Substitutions in an antibody Fv directed at a bacterial RNA-binding protein

Target, an RNA-binding protein from the Terrabacteria group: MDKLGKILPQVLRRQPGGGRLLGTQVAVAFRSIIGAEPARLCDEVELRSGTLLVTTSSPALAHQLRLDAETIVERLNGLDLGRRVRALRVRIGRSTVVD

Starting Fv: VH: EVKLLESGPGLVQPSQTLSLTCTVSGFSVTDYGVSWVRQPPGKGLEWIAAIFAGDLELYNSALKSRLSINRDTSKSQVFLKMNSLQTEDTAIYFCTRSENMDELGYWGPGTMVTVSS VL: DIQMTQSPPSLSASLGDKVTITCQASQDIRKFLAWYQQKPGKAPRQLIRYASKLELGTPSRFSGSGSGRDFSFSISNVASEDIASYYCLQFLGGLTFGAGTKLEIK

Backbone model:
């Protein structure tokens, strides 16, 4: 019953970008967990080395995400998406890229 | 107003493939997930599959090898396929809106599927 | 997968009784649990979210409590309209219903 879930992560890891595909599913799940409206305020969501990195221009959302971080990580890992998330980190702003 | 409506074949034979459609209105299937839940006659509820924003698909692990879920956003429809039907798959099938991968807040009326030779 | 053990499978109560239904999760699910009511021939209706928060329109004689692995749902002053089956649902990881509890009025 779970062979596709177990086989698919192995296949993705063997191909170029395989880790990024699993990280993409985690990022999609994150957006679904927090809801459509907050997700629109998240400019970037990427899984890197077990850390889910979220960029938002909303200080209020950043504060809320940091408060909920442990719970969000537990929910992501509960979905069994083939990658373990160890931490959620949030940064504010898109304009720092220009500067 | 949020509404969901299931449609399906009613009666199917064992070993055939079930195809169910959930037609929704009052929300976008790109903003909310849709789950399928079934209930055999006289028995409890069983969540079986969901599709969420960004095409994330989740399946009940006991049924996963027989299931596929997809959607057509232009028609506001979600489709469930279950192959290799058995009589134990006889149930009322509900579609329901998943609230942030959370509770199932809005439900269709359900459609009866009978698997019988 | 997170399993939910719901008990009892059925209850028989008199009008005005208090009844209690329990669910136990196979792991810590914090407060990510909901309670549903399903009247015969109808789709389920959510009564309680996050273990203890009543949904809009849920009568105050319904209550829920618990966190972690052990959860309770109670109906005070049972009424004839409470004839239904009741289900817990965990939503920490995936979605899993308890097996249900059928409430009858004797």
């Amino acid at each position: 019953m779970d062979k596709l879930g177990k086989i698919l992560p192995q296949v993705l890891r063997r191909q170029p970008g395989g880790g990024r595909l699993l990280g993409t599913q985690v990022a999609v799940a994150f957006r679904s967990i927090i809801g459509a409206e907050p997700a629109r305020l998240c400019d970037e969501v990427e899984l890197r080395s077990g850390t889910l990195l979220v960029t938002t221009s909303s200080p209020a959302l950043a504060h809320q995400l940091r408060l909920d971080a442990e719970t969000i990580v537990e929910r992501l890992n509960g979905l069994d998406l083939g990658r373990r998330v160890r931490a959620l980190r949030v940064r504010i702003g898109r304009s720092t890229v220009v500067d | 107003e949020v509404k969901l409506l299931e449609s399906g074949p009613g009666l199917v034979q064992p070993s055939q493939t079930l195809s169910l459609t959930c037609t929704v209105s009052g929300f976008s299937v790109t903003d909310y997930g849709v789950s399928w839940v079934r209930q055999p006659p006289g028995k409890g509820l069983e969540w079986i599959a969901a599709i969420f924003a960004g095409d994330l698909e989740l399946y009940n692990s006991a049924l996963k090898s027989r299931l596929s879920i997809n959607r057509d956003t232009s028609k506001s429809q979600v489709f469930l396929k279950m192959n290799s039907l058995q009589t134990e798959d006889t149930a009322i099938y509900f579609c329901t809106r998943s609230e942030n991968m959370d509770e199932l807040g809005y439900w269709g009326p359900g459609t009866m599927v009978t698997v019988s030779s | 997968d997170i399993q939910m053990t719901q008990s009892p499978p059925s209850l028989s109560a008199s009008l005005g009784d208090k009844v209690t239904i329990t669910c136990q999760a196979s792991q810590d699910i914090r407060k990510f649990l909901a309670w549903y009511q399903q009247k015969p021939g109808k789709a389920p209706r959510q009564l309680i979210r996050y273990a203890s928060k009543l949904e809009l329109g849920t009568p105050s004689r319904f209550s829920g409590s618990g966190s972690g692995r052990d959860f309770s749902f109670s109906i005070s002053n049972v009424a004839s309209e409470d004839i239904a089956s009741y289900y817990c649902l965990q939503f920490l990881g995936g979605l899993t219903f308890g097996a249900g509890t059928k409430l009858e009025i004797k």

The site was largely helical. The heavy chain met target Ala29, Ser32, Ile33, Ala36, Arg40 and Leu79, the light chain met Glu70, Thr71 and Glu74, and both reached Arg75. Numbering is sequential along each chain; antibody residues are marked heavy or light, and all others are the target's. Structures and binding effects alike came from evaluating computer models, not from measurement.

The first variant combined heavy D31G with light R30K. The aspartate had formed a salt bridge with Arg40, and the arginine with Glu70 and Glu74. Predicted binding was essentially unchanged, so the starting design remained the running best. Only the Glu74 bridge survived, suggesting that the other two were dispensable here.

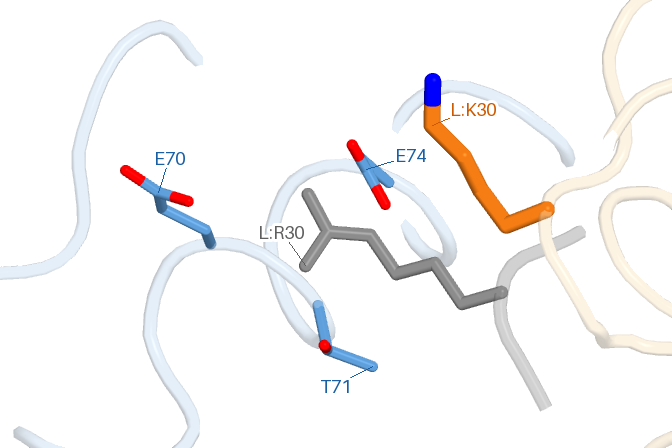
Light R30K, with the old side chain gray, the new one orange, and target Glu70, Thr71 and Glu74 blue. Throughout, dashed lines are the polar contacts of just the one model drawn; the text goes by what most predictions agree on, which may be fewer bonds.

Heavy A53L, L58K and M101T came with light F32W. Heavy Met101 had rested against Ala29, Ser32, Ile33 and Leu79, and light Phe32 against Thr71 and Arg75. Predicted binding was reduced. No reliable pose emerged, though threonine may have covered the methionine's nonpolar patch poorly.

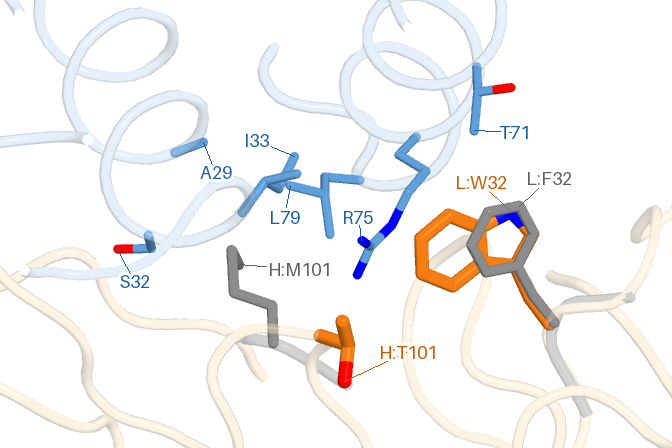
Heavy M101T and light F32W, overlaid on the earlier pose near Ile33, Arg75 and Leu79.

Next, heavy A53Q and G54L changed two residues that grazed Val28, while light F32M and L92P changed two that lay against Arg75. The set was computed to be unfavorable. The Fv could not be placed with confidence, leaving the cause unresolved.

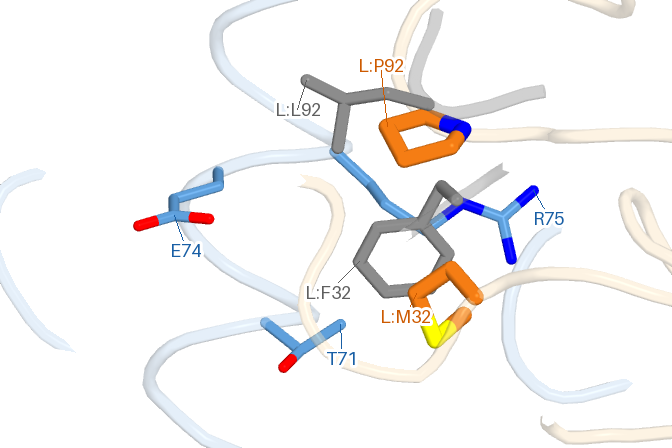
Light F32M and L92P beside Thr71, Glu74 and Arg75.

Heavy N100H and light F32H replaced an asparagine touching Ile33 and the ring beside Thr71 and Arg75. Predicted binding stayed about level, and neither was kept. In a shifted pose, heavy His100 hydrogen-bonded to the Ile33 backbone while light His32 made little contact, possibly offsetting effects.

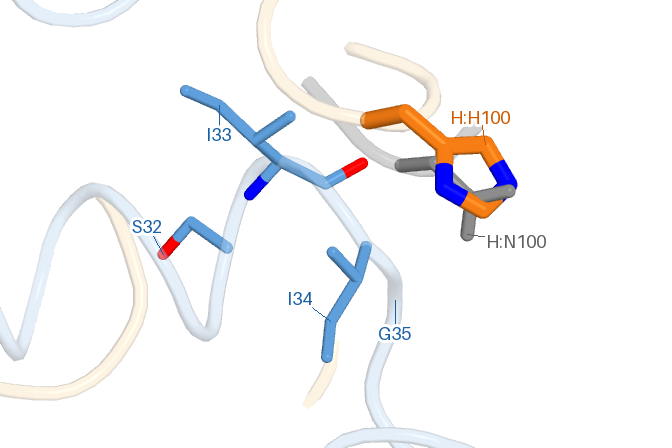
Heavy N100H beside Ser32, Ile33, Ile34 and Gly35.

Heavy A53Y and light F91S altered residues that only brushed Val28 and Arg75, respectively. Predicted binding improved, making this the running best. Heavy Tyr53 lay against Arg31 and Ser32 and hydrogen-bonded to their backbones, while light Ser91 remained peripheral. The added surface coverage plausibly helped, although neither substitution was tested alone.

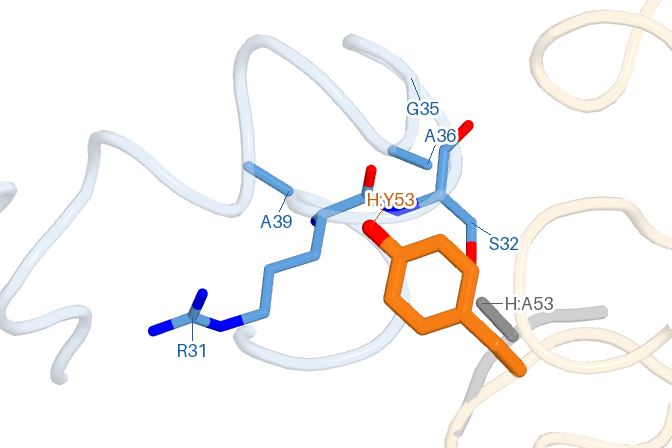
Heavy A53Y beside Arg31, Ser32 and Ala36.

Heavy L56D and light R30L replaced a leucine touching Ala29 and an arginine bonded to Thr71 and Glu74. A large predicted loss followed, with no dependable pose. Putting charge against a nonpolar surface and removing it beside a glutamate could both have been costly.

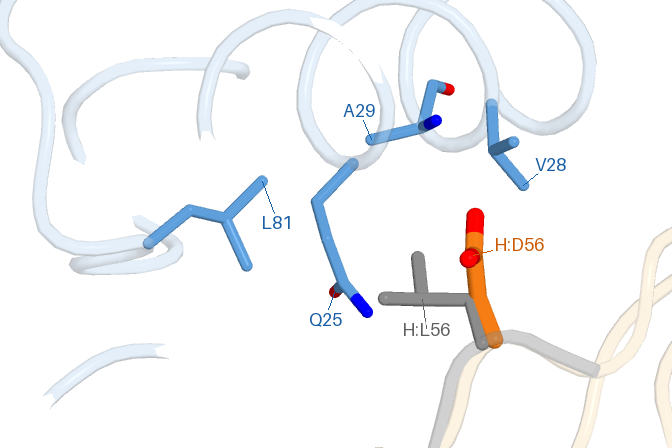
Heavy L56D, overlaid on the earlier pose near Val28 and Ala29.

Heavy Y53L accompanied light F32L and G94L. The tyrosine had engaged Arg31 and Ser32, the phenylalanine Thr71 and Arg75, and the glycine had skimmed Gly78 and Leu79. The combination was computed to be favorable and was carried forward. Light Leu32 still met Arg75, and light Arg30 gained packing against Glu70, but the other new leucines made scant contact. These contacts do not readily explain the gain.

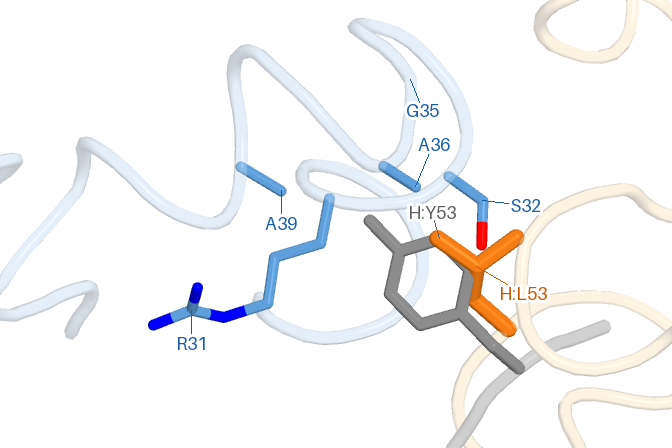
Heavy Y53L beside Arg31, Ser32 and Ala36.

Heavy L53I and M101S were then joined with light R30D and L92F. Heavy Met101 had covered Ser32, Ile33 and Leu79, light Arg30 had paired with Glu70 and Glu74, and light Leu92 had touched Glu74 and Arg75. Predicted binding fell sharply. The pose was uncertain, but repulsion between carboxylates and lost nonpolar packing were plausible causes.

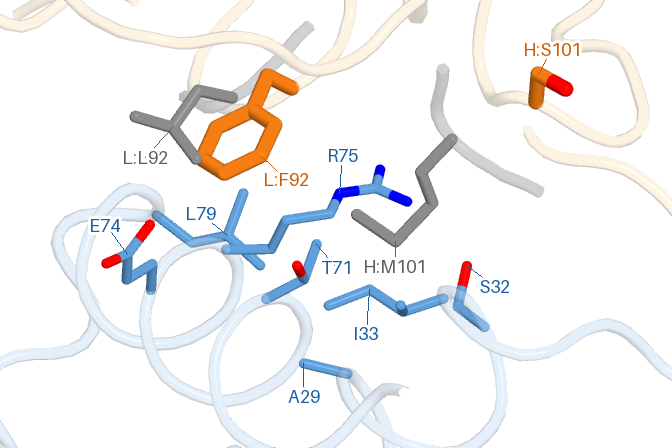
Light L92F and heavy M101S near Ile33, Glu74, Arg75 and Leu79.

Heavy F52S and L53F moved an aromatic ring one position along the loop. The old phenylalanine had pressed against Ser32, while the leucine hardly reached the target. A predicted gain made this the running best. Heavy Ser52 hydrogen-bonded to Ser32, and heavy Phe53 spread across Arg31, Ser32, Gly35 and Ala36. The small residues there probably left room for a flat ring to lie close to the backbone.

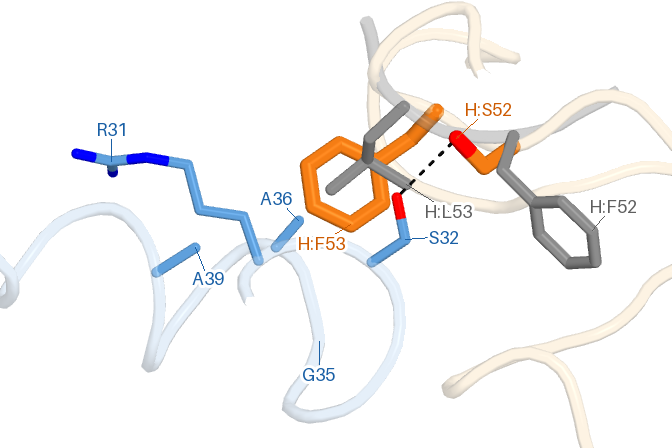
Heavy F52S and L53F beside Arg31, Ser32, Gly35 and Ala36.

Heavy G54D and M101L replaced a glycine grazing Val28 and Ser32 and a methionine now resting only on Ser32. Predicted binding improved, and both were retained. Heavy Asp54 touched Val28 and formed a salt bridge with Arg31, heavy Leu101 kept the Ser32 contact, and the light Ser91 backbone gained a hydrogen bond to Arg75. The new charge pair was a likely contributor.

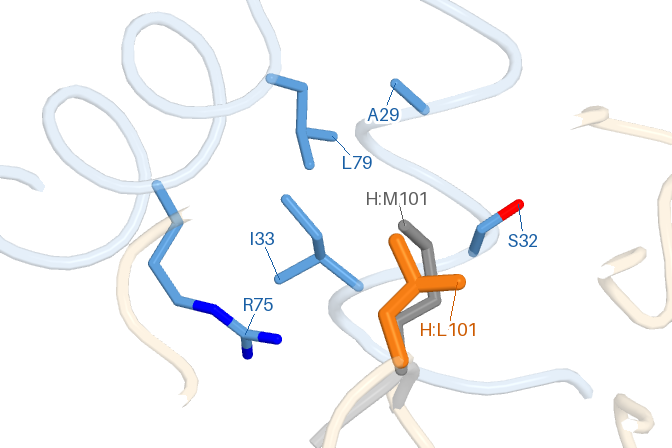
Heavy M101L near Ser32, Ile33 and Leu79.

Heavy F53K, D54K, N100P and L101D changed the ring over Gly35, the partner of Arg31, an asparagine bonded to Ile33, Ile34 and Arg75, and the leucine on Ser32. This was computed to be strongly unfavorable, and no trustworthy pose was found. Lysines might repel Arg31, proline cannot donate hydrogen bonds, and aspartate is costly to bury.

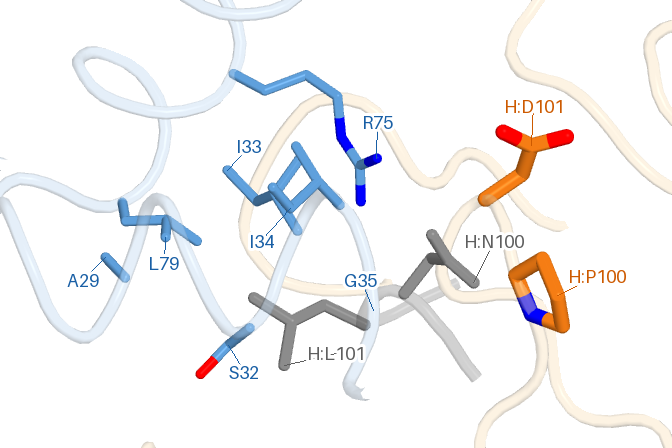
Heavy N100P and L101D, overlaid on the earlier pose near Ser32, Ile33 and Arg75.

Heavy F53A and light R30K exchanged the ring spanning Arg31 to Ala36 and the arginine bridging Glu70 and Glu74. Predicted binding was greatly reduced. Light Lys30 kept both bridges, whereas heavy Ala53 made no lasting contact, and heavy Asp54 and Leu56 came away from Val28. Removing the ring was therefore the likelier cause.

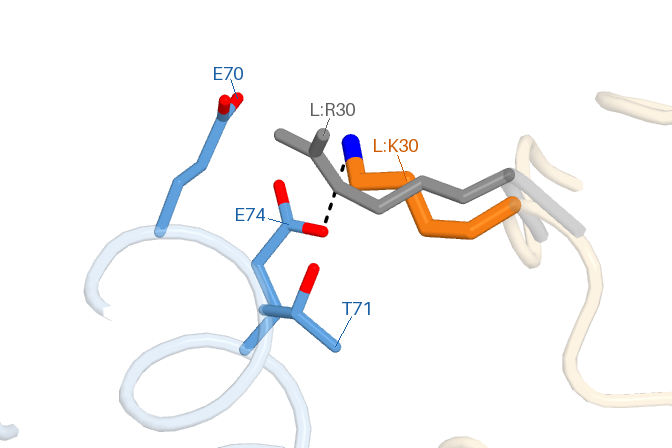
Light R30K beside Glu70, Thr71 and Glu74.

Light R30K was also tried with heavy V29L, D102S and G105D. Of these heavy residues, only the aspartate had engaged the target, through a salt bridge with Arg75. The result was a predicted gain and a new running best. Light Lys30 held both glutamates and heavy Leu101 gained contact with Ile33, but the Arg75 bridge disappeared, and heavy Leu29 and Asp105 made no steady contact. An indirect adjustment of the loops was possible, though the contacts left the reason unclear.

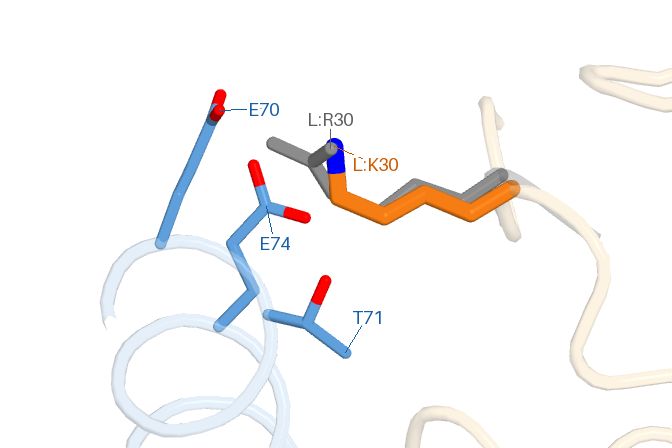
Light R30K near Glu70, Thr71 and Glu74.

Heavy L56I and S102D were combined with light K30R and L94F. Heavy Leu56 had lain across Gln25, Val28 and Ala29, and light Lys30 had bridged both glutamates; the other two made marginal contact. The predicted loss was large. Although the Arg75 bridge returned and light Phe94 reached Leu79, heavy Ile56 kept only Ala29, light Arg30 bridged only Glu70, and heavy Leu101 left Ile33. Isoleucine, branched nearer the backbone, may have fitted the helix less well.

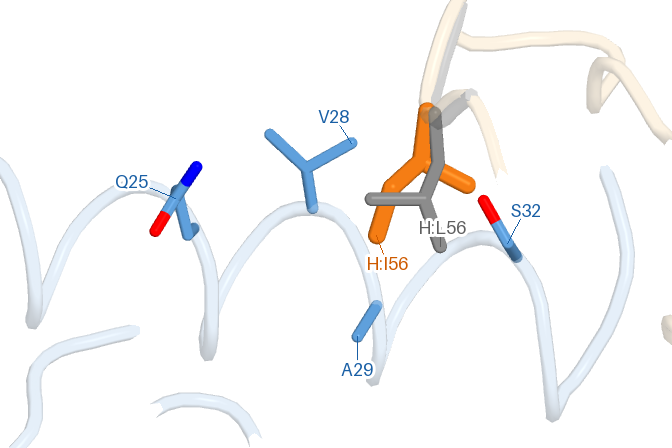
Heavy L56I near Gln25, Val28 and Ala29, with the old binder overlaid on the new pose.

Light L32V and G93E replaced a leucine against Arg75 and a glycine skimming Gly78 and Leu79. Predicted binding declined. Light Glu93 met Gly78, but light Val32 fell short of Arg75, and heavy Asn100 lost its hold on Ile33 and Ile34. Those losses apparently outweighed the added contact.

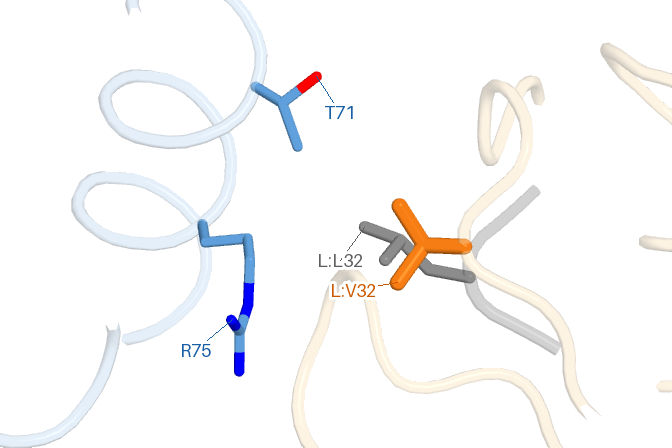
Light L32V beside Thr71 and Arg75.

Heavy L101Y and S102T came with light G93D. The leucine had covered Ser32 and Ile33, while the serine and glycine only brushed the target. The variant was computed to be highly unfavorable. Heavy Tyr101 additionally reached Leu79, yet heavy Asn100 lost hydrogen bonds to Ile34 and Arg75, and heavy Leu56 left Val28. The added bulk may have displaced neighboring contacts.

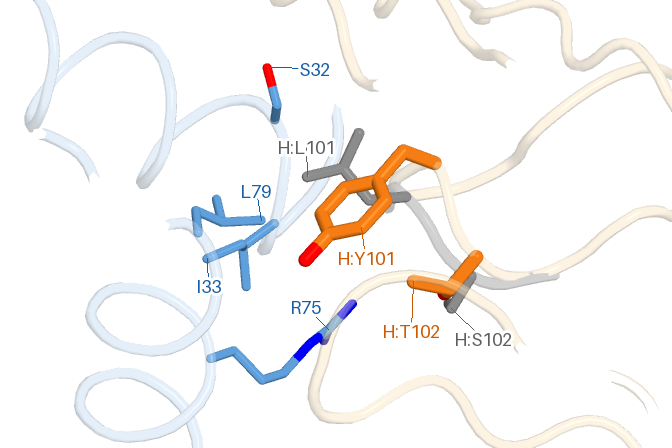
Heavy L101Y and S102T near Ile33, Arg75 and Leu79, with the old binder overlaid on the new pose.

The best design carried heavy V29L, F52S, A53F, G54D, M101L, D102S and G105D, with light R30K, F32L, F91S and G94L. Its interface was confidently modelled, and its predicted binding was greatly improved over the start.

Final Fv: VH: EVKLLESGPGLVQPSQTLSLTCTVSGFSLTDYGVSWVRQPPGKGLEWIAAISFDDLELYNSALKSRLSINRDTSKSQVFLKMNSLQTEDTAIYFCTRSENLSELDYWGPGTMVTVSS VL: DIQMTQSPPSLSASLGDKVTITCQASQDIKKLLAWYQQKPGKAPRQLIRYASKLELGTPSRFSGSGSGRDFSFSISNVASEDIASYYCLQSLGLLTFGAGTKLEIK

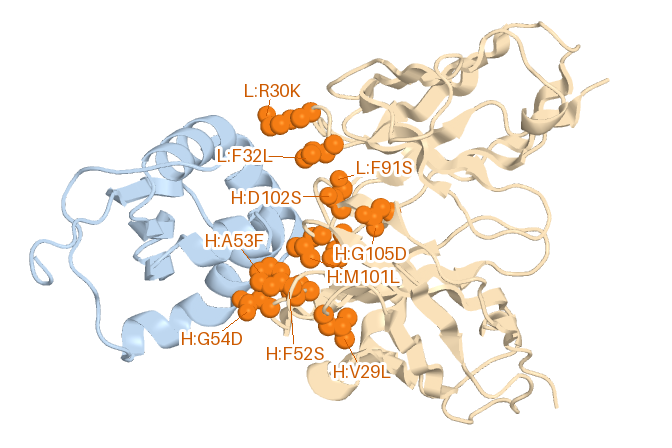
The final complex, with the target pale blue, the binder pale orange and the substituted side chains as orange spheres.

Against target Gln25 to Ala36, the predictions favored a small hydrogen-bonding residue at heavy 52, an aromatic ring at heavy 53, an acid facing Arg31 at heavy 54, and leucines at heavy 56 and 101. Heavy Asn100 linked the Ile33 and Ile34 backbone to Arg75 through hydrogen bonds. On the helix bearing Arg75, they favored a positive charge at light 30 for Glu70 and Glu74, with leucines at light 32 and 92 for packing; a salt bridge to Arg75 was not required.

The predictions disfavored variants that cut heavy 53 back to alanine, replaced heavy Leu56, put small polar, acidic or bulky residues at heavy 101, removed the positive charge at light 30, or placed an acid at light 93. Because substitutions always came in groups, each of these preferences remains an inference.